Q: A glutamine on one of the target's helices sits amid a lysine, a valine and a tyrosine of the starting nanobody. The target is the UPF0125 protein SSPSH_002329 from Salinisphaera.

Target sequence: MSESIDIEVVLALPDECLRRHIRLNTPASAAVALQASGLDRAYRERVGEDTPPLGVYGRKIKPDYLLKSGDRLEIYRPLTADPRQRRRARADARRRGETADSDGSSSG

Starting nanobody: QLQLVESGGGLVQAGGSMRLSCAASGTEGIIAMGWHRQAPGKQRELVAKIVDDITDYDDSVKGRFTISRDNTKNTVYLQMNSLKVEDTAVYYCAAYKVSSYLKVYWGQGTQVTVSS

Structure prediction before any mutation:
């Protein structure tokens, strides 16, 4: 196709927001935009995954979703485990005294 | 079942040039192709990729490496000029295929060794 579209790709990190503006030939899928933006690398460096969850205007989309000019592709962090659930489980274990500084540190 | 056939690689003196190539056994759904490398004891890292007509290079290779694609063969090339000892690594071809999901296919790797 001879037409192109302008896409913004955004990766929101806890301490910063990375944005890339790219122009793609139509038809342009979300996967193409992700890979063309280079933010897949930033995602891998920060999160450790190669294929991030993607969205447009807060809705999760599949990688083959076709973008329109002016769309903002959003890169979400994966939720492989709930950090609050992990932290709570550790806190419960410490309250029961199972691991509270009983690691055998010698007074010597 | 996408297969990637890599060729090129080998031993070259620092300052020299080498070209890698990678041909995909199928073309359906491939949106991008590129090269990653893994030096001994290090993580595999992107070297270069081509998406549509957009190229992306790691900073360490900009100006020295050029990725290109043969539009008739679904084949990607990496021209490596001004090679340095630091470029020594196993180079892996990668193809990014989309159907219901994005999946990355890898070649078996080719050794590039740059001697001083």
């Amino acid at each position: 196709m001879s037409e192109s579209i302008d896409i913004e790709v955004v990766l929101a990190l806890p301490d910063e927001c990375l944005r890339r503006h790219i122009r793609l030939n139509t038809p342009a899928s979300a996967a193409v935009a992700l890979q063309a933006s280079g933010l897949d690398r930033a995602y891998r460096e920060r999160v450790g995954e190669d294929t991030p969850p993607l969205g447009v205007y807060g809705r999760k989309i599949k990688p083959d979703y076709l973008l329109k000019s002016g769309d903002r592709l959003e890169i979400y962090r994966p939720l492989t485990a709930d950090p609050r659930q992990r932290r709570r489980a550790r806190a419960d274990a410490r309250r029961r005294g199972e691991t509270a500084d009983s690691d055998g540190s010698s007074s010597g | 079942q996408l297969q990637l056939v890599e060729s090129g690689g080998g031993l070259v003196q620092a300052g020299g040039s080498m070209r890698l190539s990678c041909a995909a056994s199928g073309t359906e759904g491939i949106i991008a192709m590129g090269w990653h490398r893994q030096a001994p004891g290090k993580q595999r890292e992107l070297v270069a990729k081509i998406v549509d007509d957009i190229t992306d290079y790691d900073d360490s290779v900009k100006g020295r490496f050029t990725i290109s694609r043969d539009n008739t063969k679904n084949t990607v090339y990496l021209q490596m000029n001004s090679l340095k000892v630091e470029d020594t690594a196993v180079y892996y071809c990668a193809a990014y295929k989309v159907s219901s999901y994005l999946k990355v296919y890898w070649g078996q790797g080719t050794q590039v060794t740059v001697s001083s």

What holds them together?

A: All structures and outcomes here are computed, with no experimental confirmation. Binder K49 hydrogen-bonds to that glutamine, target Q35, and forms a salt bridge with target D40. Binder V51 and Y96 also rest against the glutamine, while binder D56 and D58 pair with target R41.

Q: The start is the current lead. True or false: the CDR2 mutations D52G and D53K would cost it some binding.

A: True, predicted binding falls. Binder D52 hydrogen-bonds to target N25, which binder D53 only grazes. Glycine has no side chain for such bonds, a plausible cause, but this candidate has no reliable pose.

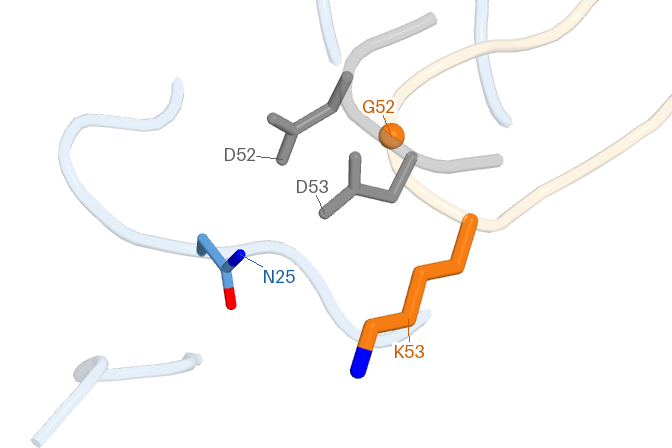
D52G and D53K beside target N25, with old side chains gray, new ones orange and target residues blue. Only one of the repeated predictions is pictured each time, with dashes for its possible hydrogen bonds; some don't hold up in repeat predictions, and the text doesn't count them.

Q: Does I31Y, in CDR1, retain, exceed or fall short of the current lead's binding?

A: It is predicted to fall short. Isoleucine nestles against target A31 and V32. Tyrosine may be too bulky there, though its placement is uncertain.

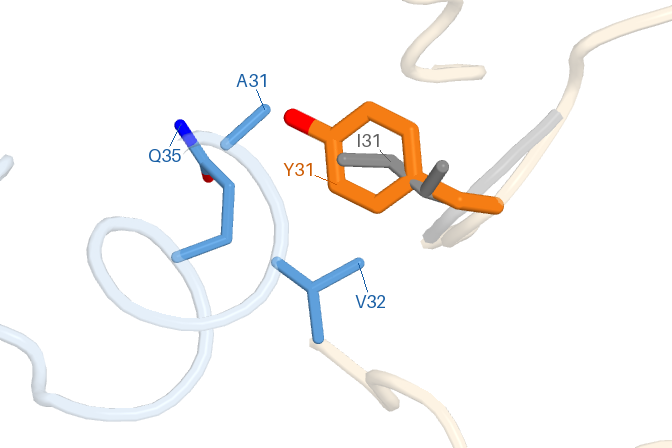
I31Y laid onto the earlier pose, near target A31, V32 and Q35.

Q: Is the candidate with V51I in CDR2 and S99T in CDR3 a worse binder?

A: Yes, far worse in the prediction. The valine fits against target V32, Q35 and A36, whereas the serine hardly reaches target D64. Crowding at the helix is possible, but no dependable pose confirms it.

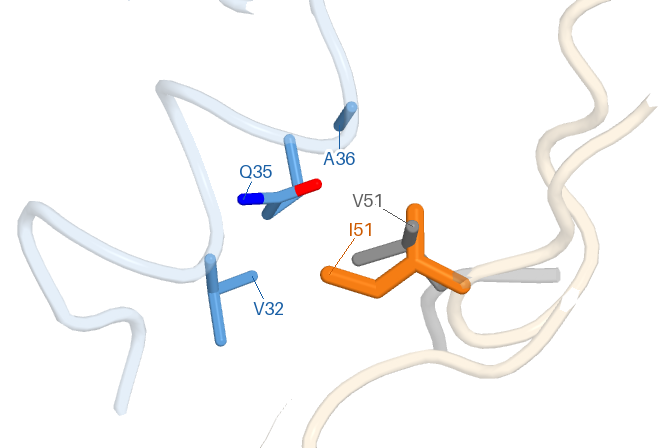
V51I with target V32, Q35 and A36.

Q: How would you describe the impact of D52Q?

A: Strongly positive, as modelled, and it becomes the current lead. The pose shifts, and glutamine keeps the hydrogen bond to target N25's backbone while lying against target L24 and N25. A longer, uncharged side chain probably suits this partly nonpolar edge.

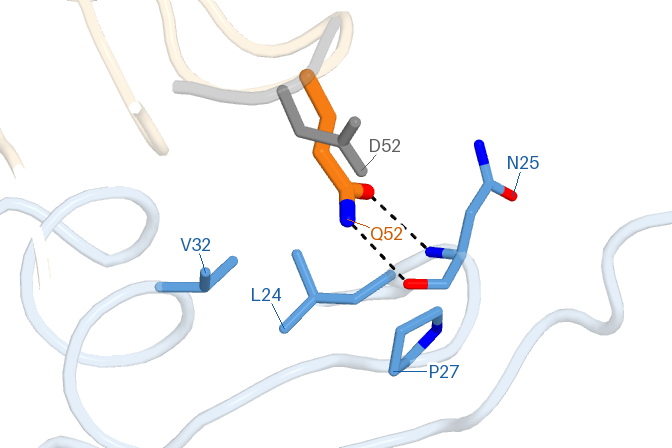
D52Q with target L24, N25, P27 and V32.

Q: Choose one label for V104H in CDR3: beneficial, detrimental or neutral.

A: Detrimental, by prediction. Valine skims the target's tail, S105 to S107; histidine skims target R44 in a shifted pose. Binder Y101 and L102 gain contacts while binder V98 leaves target A31, so the contacts offer no clear explanation.

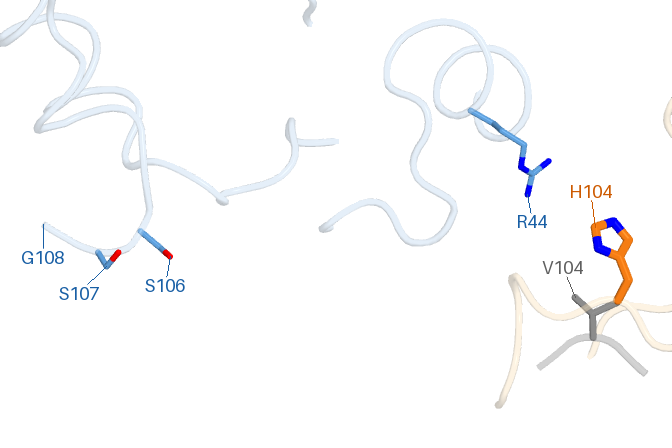
V104H with target R44, S106, S107 and G108.

Q: True or false: K49N in CDR2 with S100T in CDR3 would weaken binding.

A: True, and the predicted loss is large. Asparagine still hydrogen-bonds to target Q35, but the salt bridge to target D40 disappears and the pose moves. Binder position 100 is peripheral either way, making the lost charge the likelier cause.

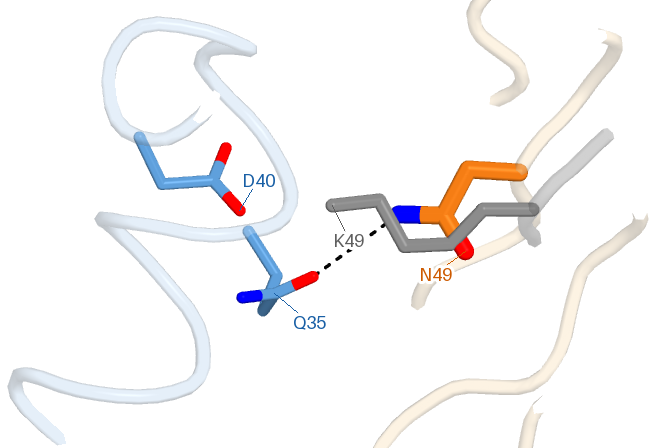
K49N with target Q35 and D40.

Q: Does Q52D with I54A, both in CDR2, match, beat or trail the current lead?

A: It trails far behind in predicted binding, with no trustworthy pose. It gives up the glutamine that favorably covers target L24 and N25. Trimming the isoleucine, which brushes target R23, L24 and A36, may also contribute.

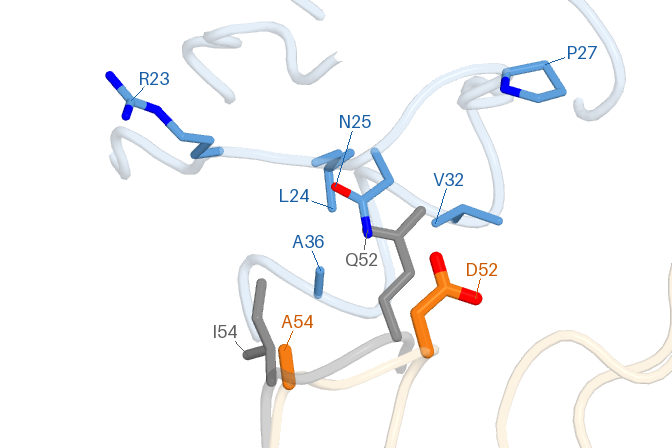
Q52D and I54A with target R23, L24, N25 and A36.

Q: Is Y57R in CDR2 with S99E in CDR3 worse at binding?

A: Yes, it is expected to be worse. Arginine, like tyrosine, only grazes target R41, and glutamate loses serine's faint touch on target D64. Both introduce like charges, which may explain why the pose shifts and binder V98 leaves target A31, P63 and D64.

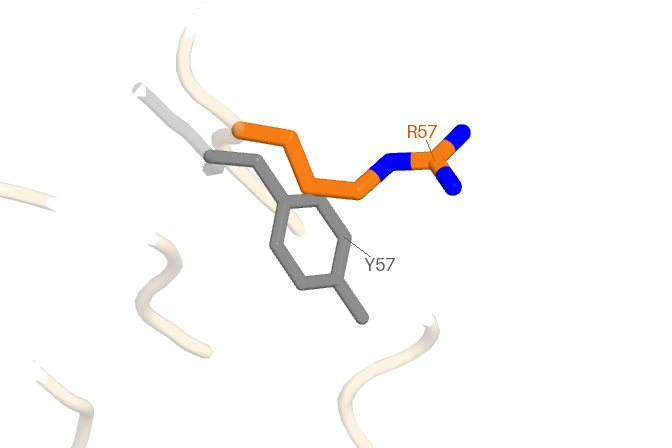
Y57R, with no target residue close enough to draw.

Q: What impact do S100D and Y101R have in CDR3?

A: Negligible, the prediction suggests, so neither is kept. Old and new residues alike merely brush target P63, and in this pose there seems little to lose.

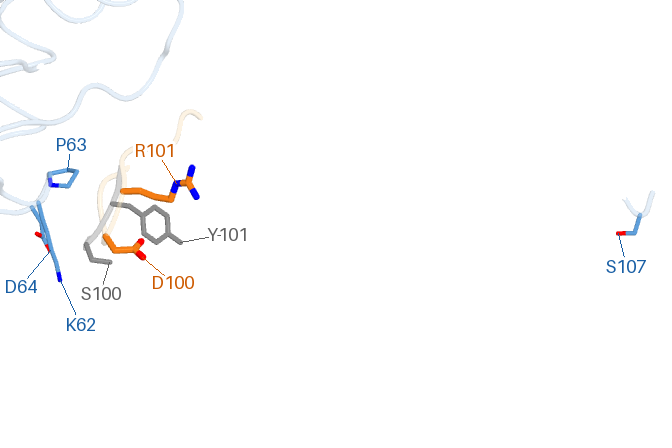
S100D and Y101R with target K62, P63, D64 and S107.

Q: Is L102Y, in CDR3, beneficial, detrimental or neutral?

A: Detrimental, as computed. Leucine lies against target Q35, S107 and G108, with a backbone hydrogen bond to that serine. Tyrosine trades these for a hydrogen bond to target D50's backbone, apparently a poor exchange.

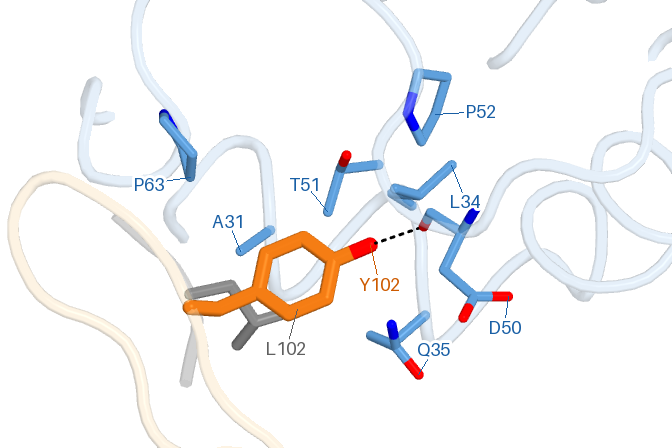
L102Y with target Q35, D50, T51 and P52.

Q: True or false: L102Y together with V104P would cost binding.

A: False; predicted binding improves, and this becomes the current lead. In a shifted pose, tyrosine settles among target D40, Y43, R44 and the E49 to P52 loop. Its backbone hydrogen-bonds to target R44, and its hydroxyl to target G48's backbone. Binder Y101 gains target A31 and L34, and binder A32 meets target Q35. Proline makes no steady contact, yet tyrosine loses without it, so it may shape CDR3 to seat the ring.

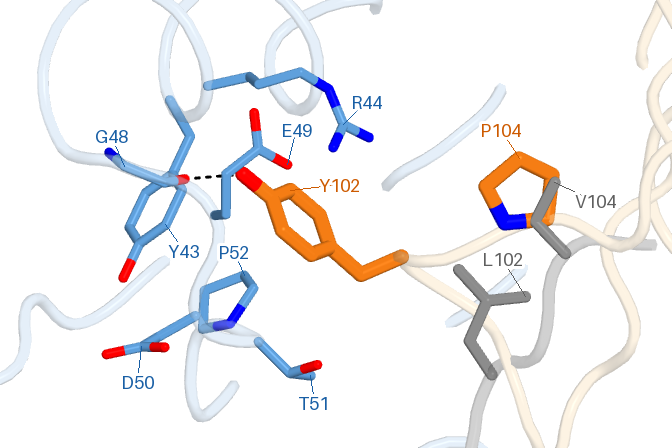
L102Y and V104P, the old binder laid onto the new pose, with target Y43, R44 and G48 to P52.

Q: Does I31F with Y102N retain, exceed or fall short of that binding?

A: It falls short in the prediction. Asparagine hydrogen-bonds to target Q35 and D50 but lacks the ring's broad packing. Phenylalanine reaches target Q35 as binder A32 loses it. Either mutation could be responsible.

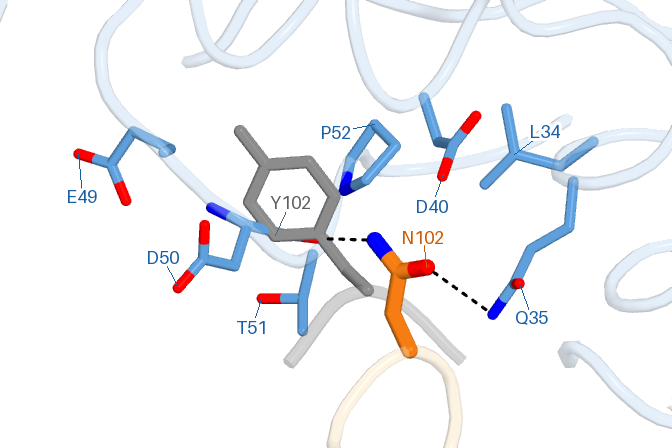
Y102N with target Q35, D40 and E49 to P52.

Q: Is I31F alone worse than the current lead?

A: Yes, predicted binding drops. The ring adds contact with target Q35, but binder A32 loses that residue, binder K49 loses the bond to its backbone, and binder Q52 leaves target V32. As with tyrosine here, bulk may be the trouble.

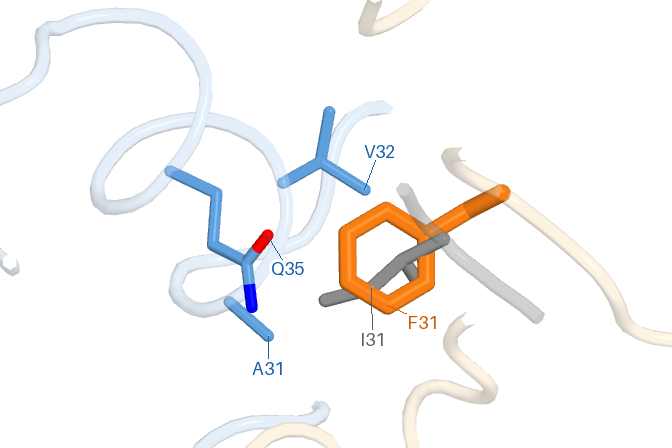
I31F with target A31, V32 and Q35.

Q: How would you describe the effect of I31L with V51I?

A: Strongly negative, as modelled. Leucine loses target A31, the new isoleucine trades target Q35 for V32, and binder K49 loses its salt bridge to target D40. Both mutations stay hydrophobic, so exact shape seems to matter along this helix.

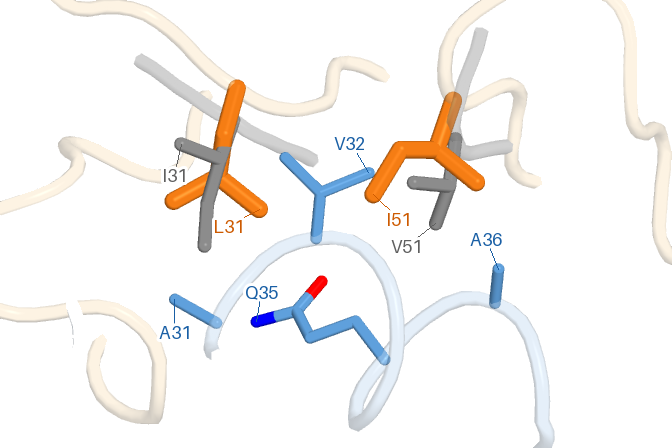
I31L and V51I with target A31, V32, Q35 and A36.

Q: Which label fits Q52T with Y96L in CDR3: beneficial, detrimental or neutral?

A: Detrimental, by a wide predicted margin. Threonine, probably too short, loses the bond to target N25 and scarcely reaches target L24 and V32. Leucine still meets target Q35, but binder A32 and Y101 lose their holds on it.

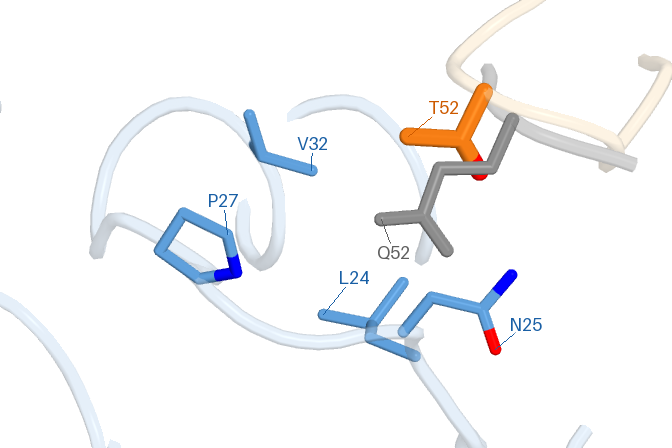
Q52T with target L24, N25, P27 and V32.

Q: True or false: D56E in CDR2 with Y102F would sacrifice some binding.

A: False; it gains predicted binding and becomes the current lead. Phenylalanine keeps tyrosine's packing and the backbone bond to target R44, so the hydroxyl's bond to target G48 looks dispensable. Binder position 56 goes from grazing target G38 to sitting near the like charge of target D40. These contacts don't explain the gain.

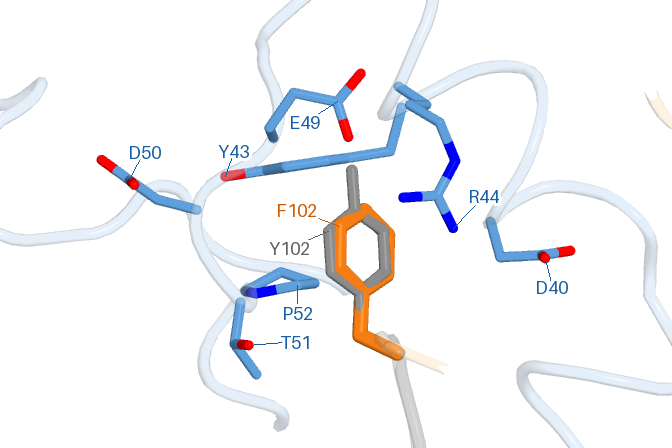
Y102F with target D40, Y43, R44 and E49 to P52.

Q: Does Y96S with V98G, both in CDR3, match, beat or trail the current lead?

A: It is predicted to trail. Tyrosine leans on target Q35, and valine on target P63 and D64. Their small replacements make only glancing contact, probably leaving those surfaces poorly covered.

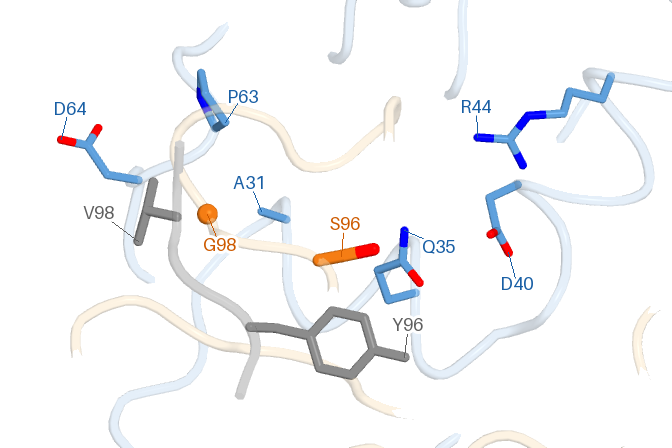
Y96S and V98G with target A31, Q35, P63 and D64.

Q: Is E56D with F102N a weaker binder?

A: Yes, far weaker by prediction. Aspartate swaps a like-charge neighbor for a salt bridge with target R41, but asparagine holds only target T51, abandoning the rest of the ring's pocket. The lost packing likely outweighs the better charge pairing.

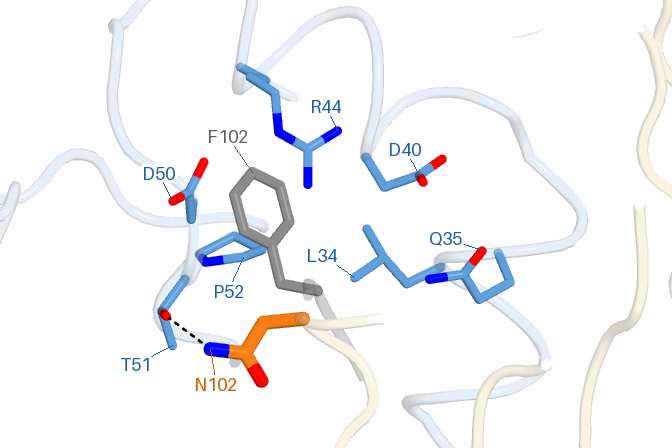
F102N with target D40, R44, T51 and P52.

Q: What is the impact of A32G in CDR1 with Y101D?

A: Negative, most likely, going by the prediction. Glycine loses target Q35. The tyrosine now lies against target A31, L34, T51, L54 and P63, whereas aspartate only skims target D50 and T51, and binder F102 loses part of its pocket. A charge probably suits this largely nonpolar patch poorly, though the mutations aren't separated.

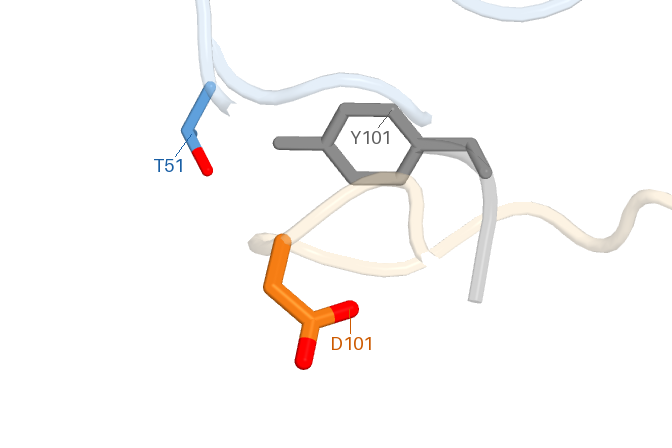
Y101D, the old binder laid onto the new pose, with target T51.

Q: Which candidate is best overall?

A: The one carrying D52Q, D56E, L102F and V104P relative to the start. Its predicted binding is far better, and its interface is modelled with confidence.

Final sequence: QLQLVESGGGLVQAGGSMRLSCAASGTEGIIAMGWHRQAPGKQRELVAKIVQDITEYDDSVKGRFTISRDNTKNTVYLQMNSLKVEDTAVYYCAAYKVSSYFKPYWGQGTQVTVSS

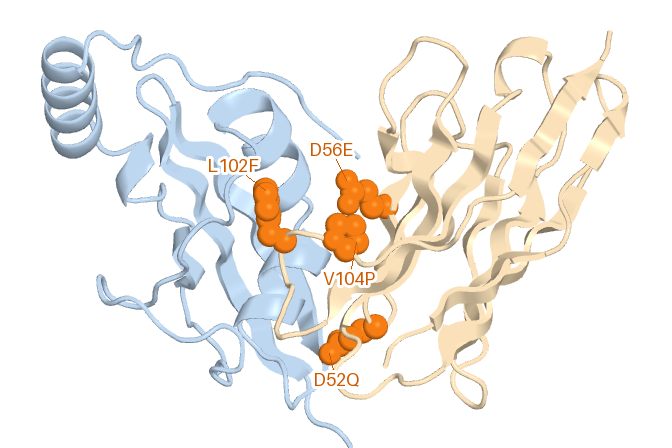
The whole final complex, target pale blue and binder pale orange, with side chains that differ from the start as orange spheres.

Q: What does this target want from a binder?

A: The predictions favor a close fit around target Q35 from binder I31, A32, V51 and Y96, with binder K49 supplying a positive charge for target D40 and binder D58 a negative one for target R41. At binder position 52 they favor a long, neutral side chain that reaches target N25's backbone.

In CDR3 they favor valine at 98 against target P63 and D64, tyrosine at 101 over the nonpolar patch, and an aromatic ring at 102 between target Y43, R44 and the E49 to P52 loop, accompanied by proline at binder 104. They disfavor rings at binder 31, reshaping 31 and 51 together, and, judging from paired mutations, losing the charge at 49 or putting small polar residues in place of the CDR3 aromatics.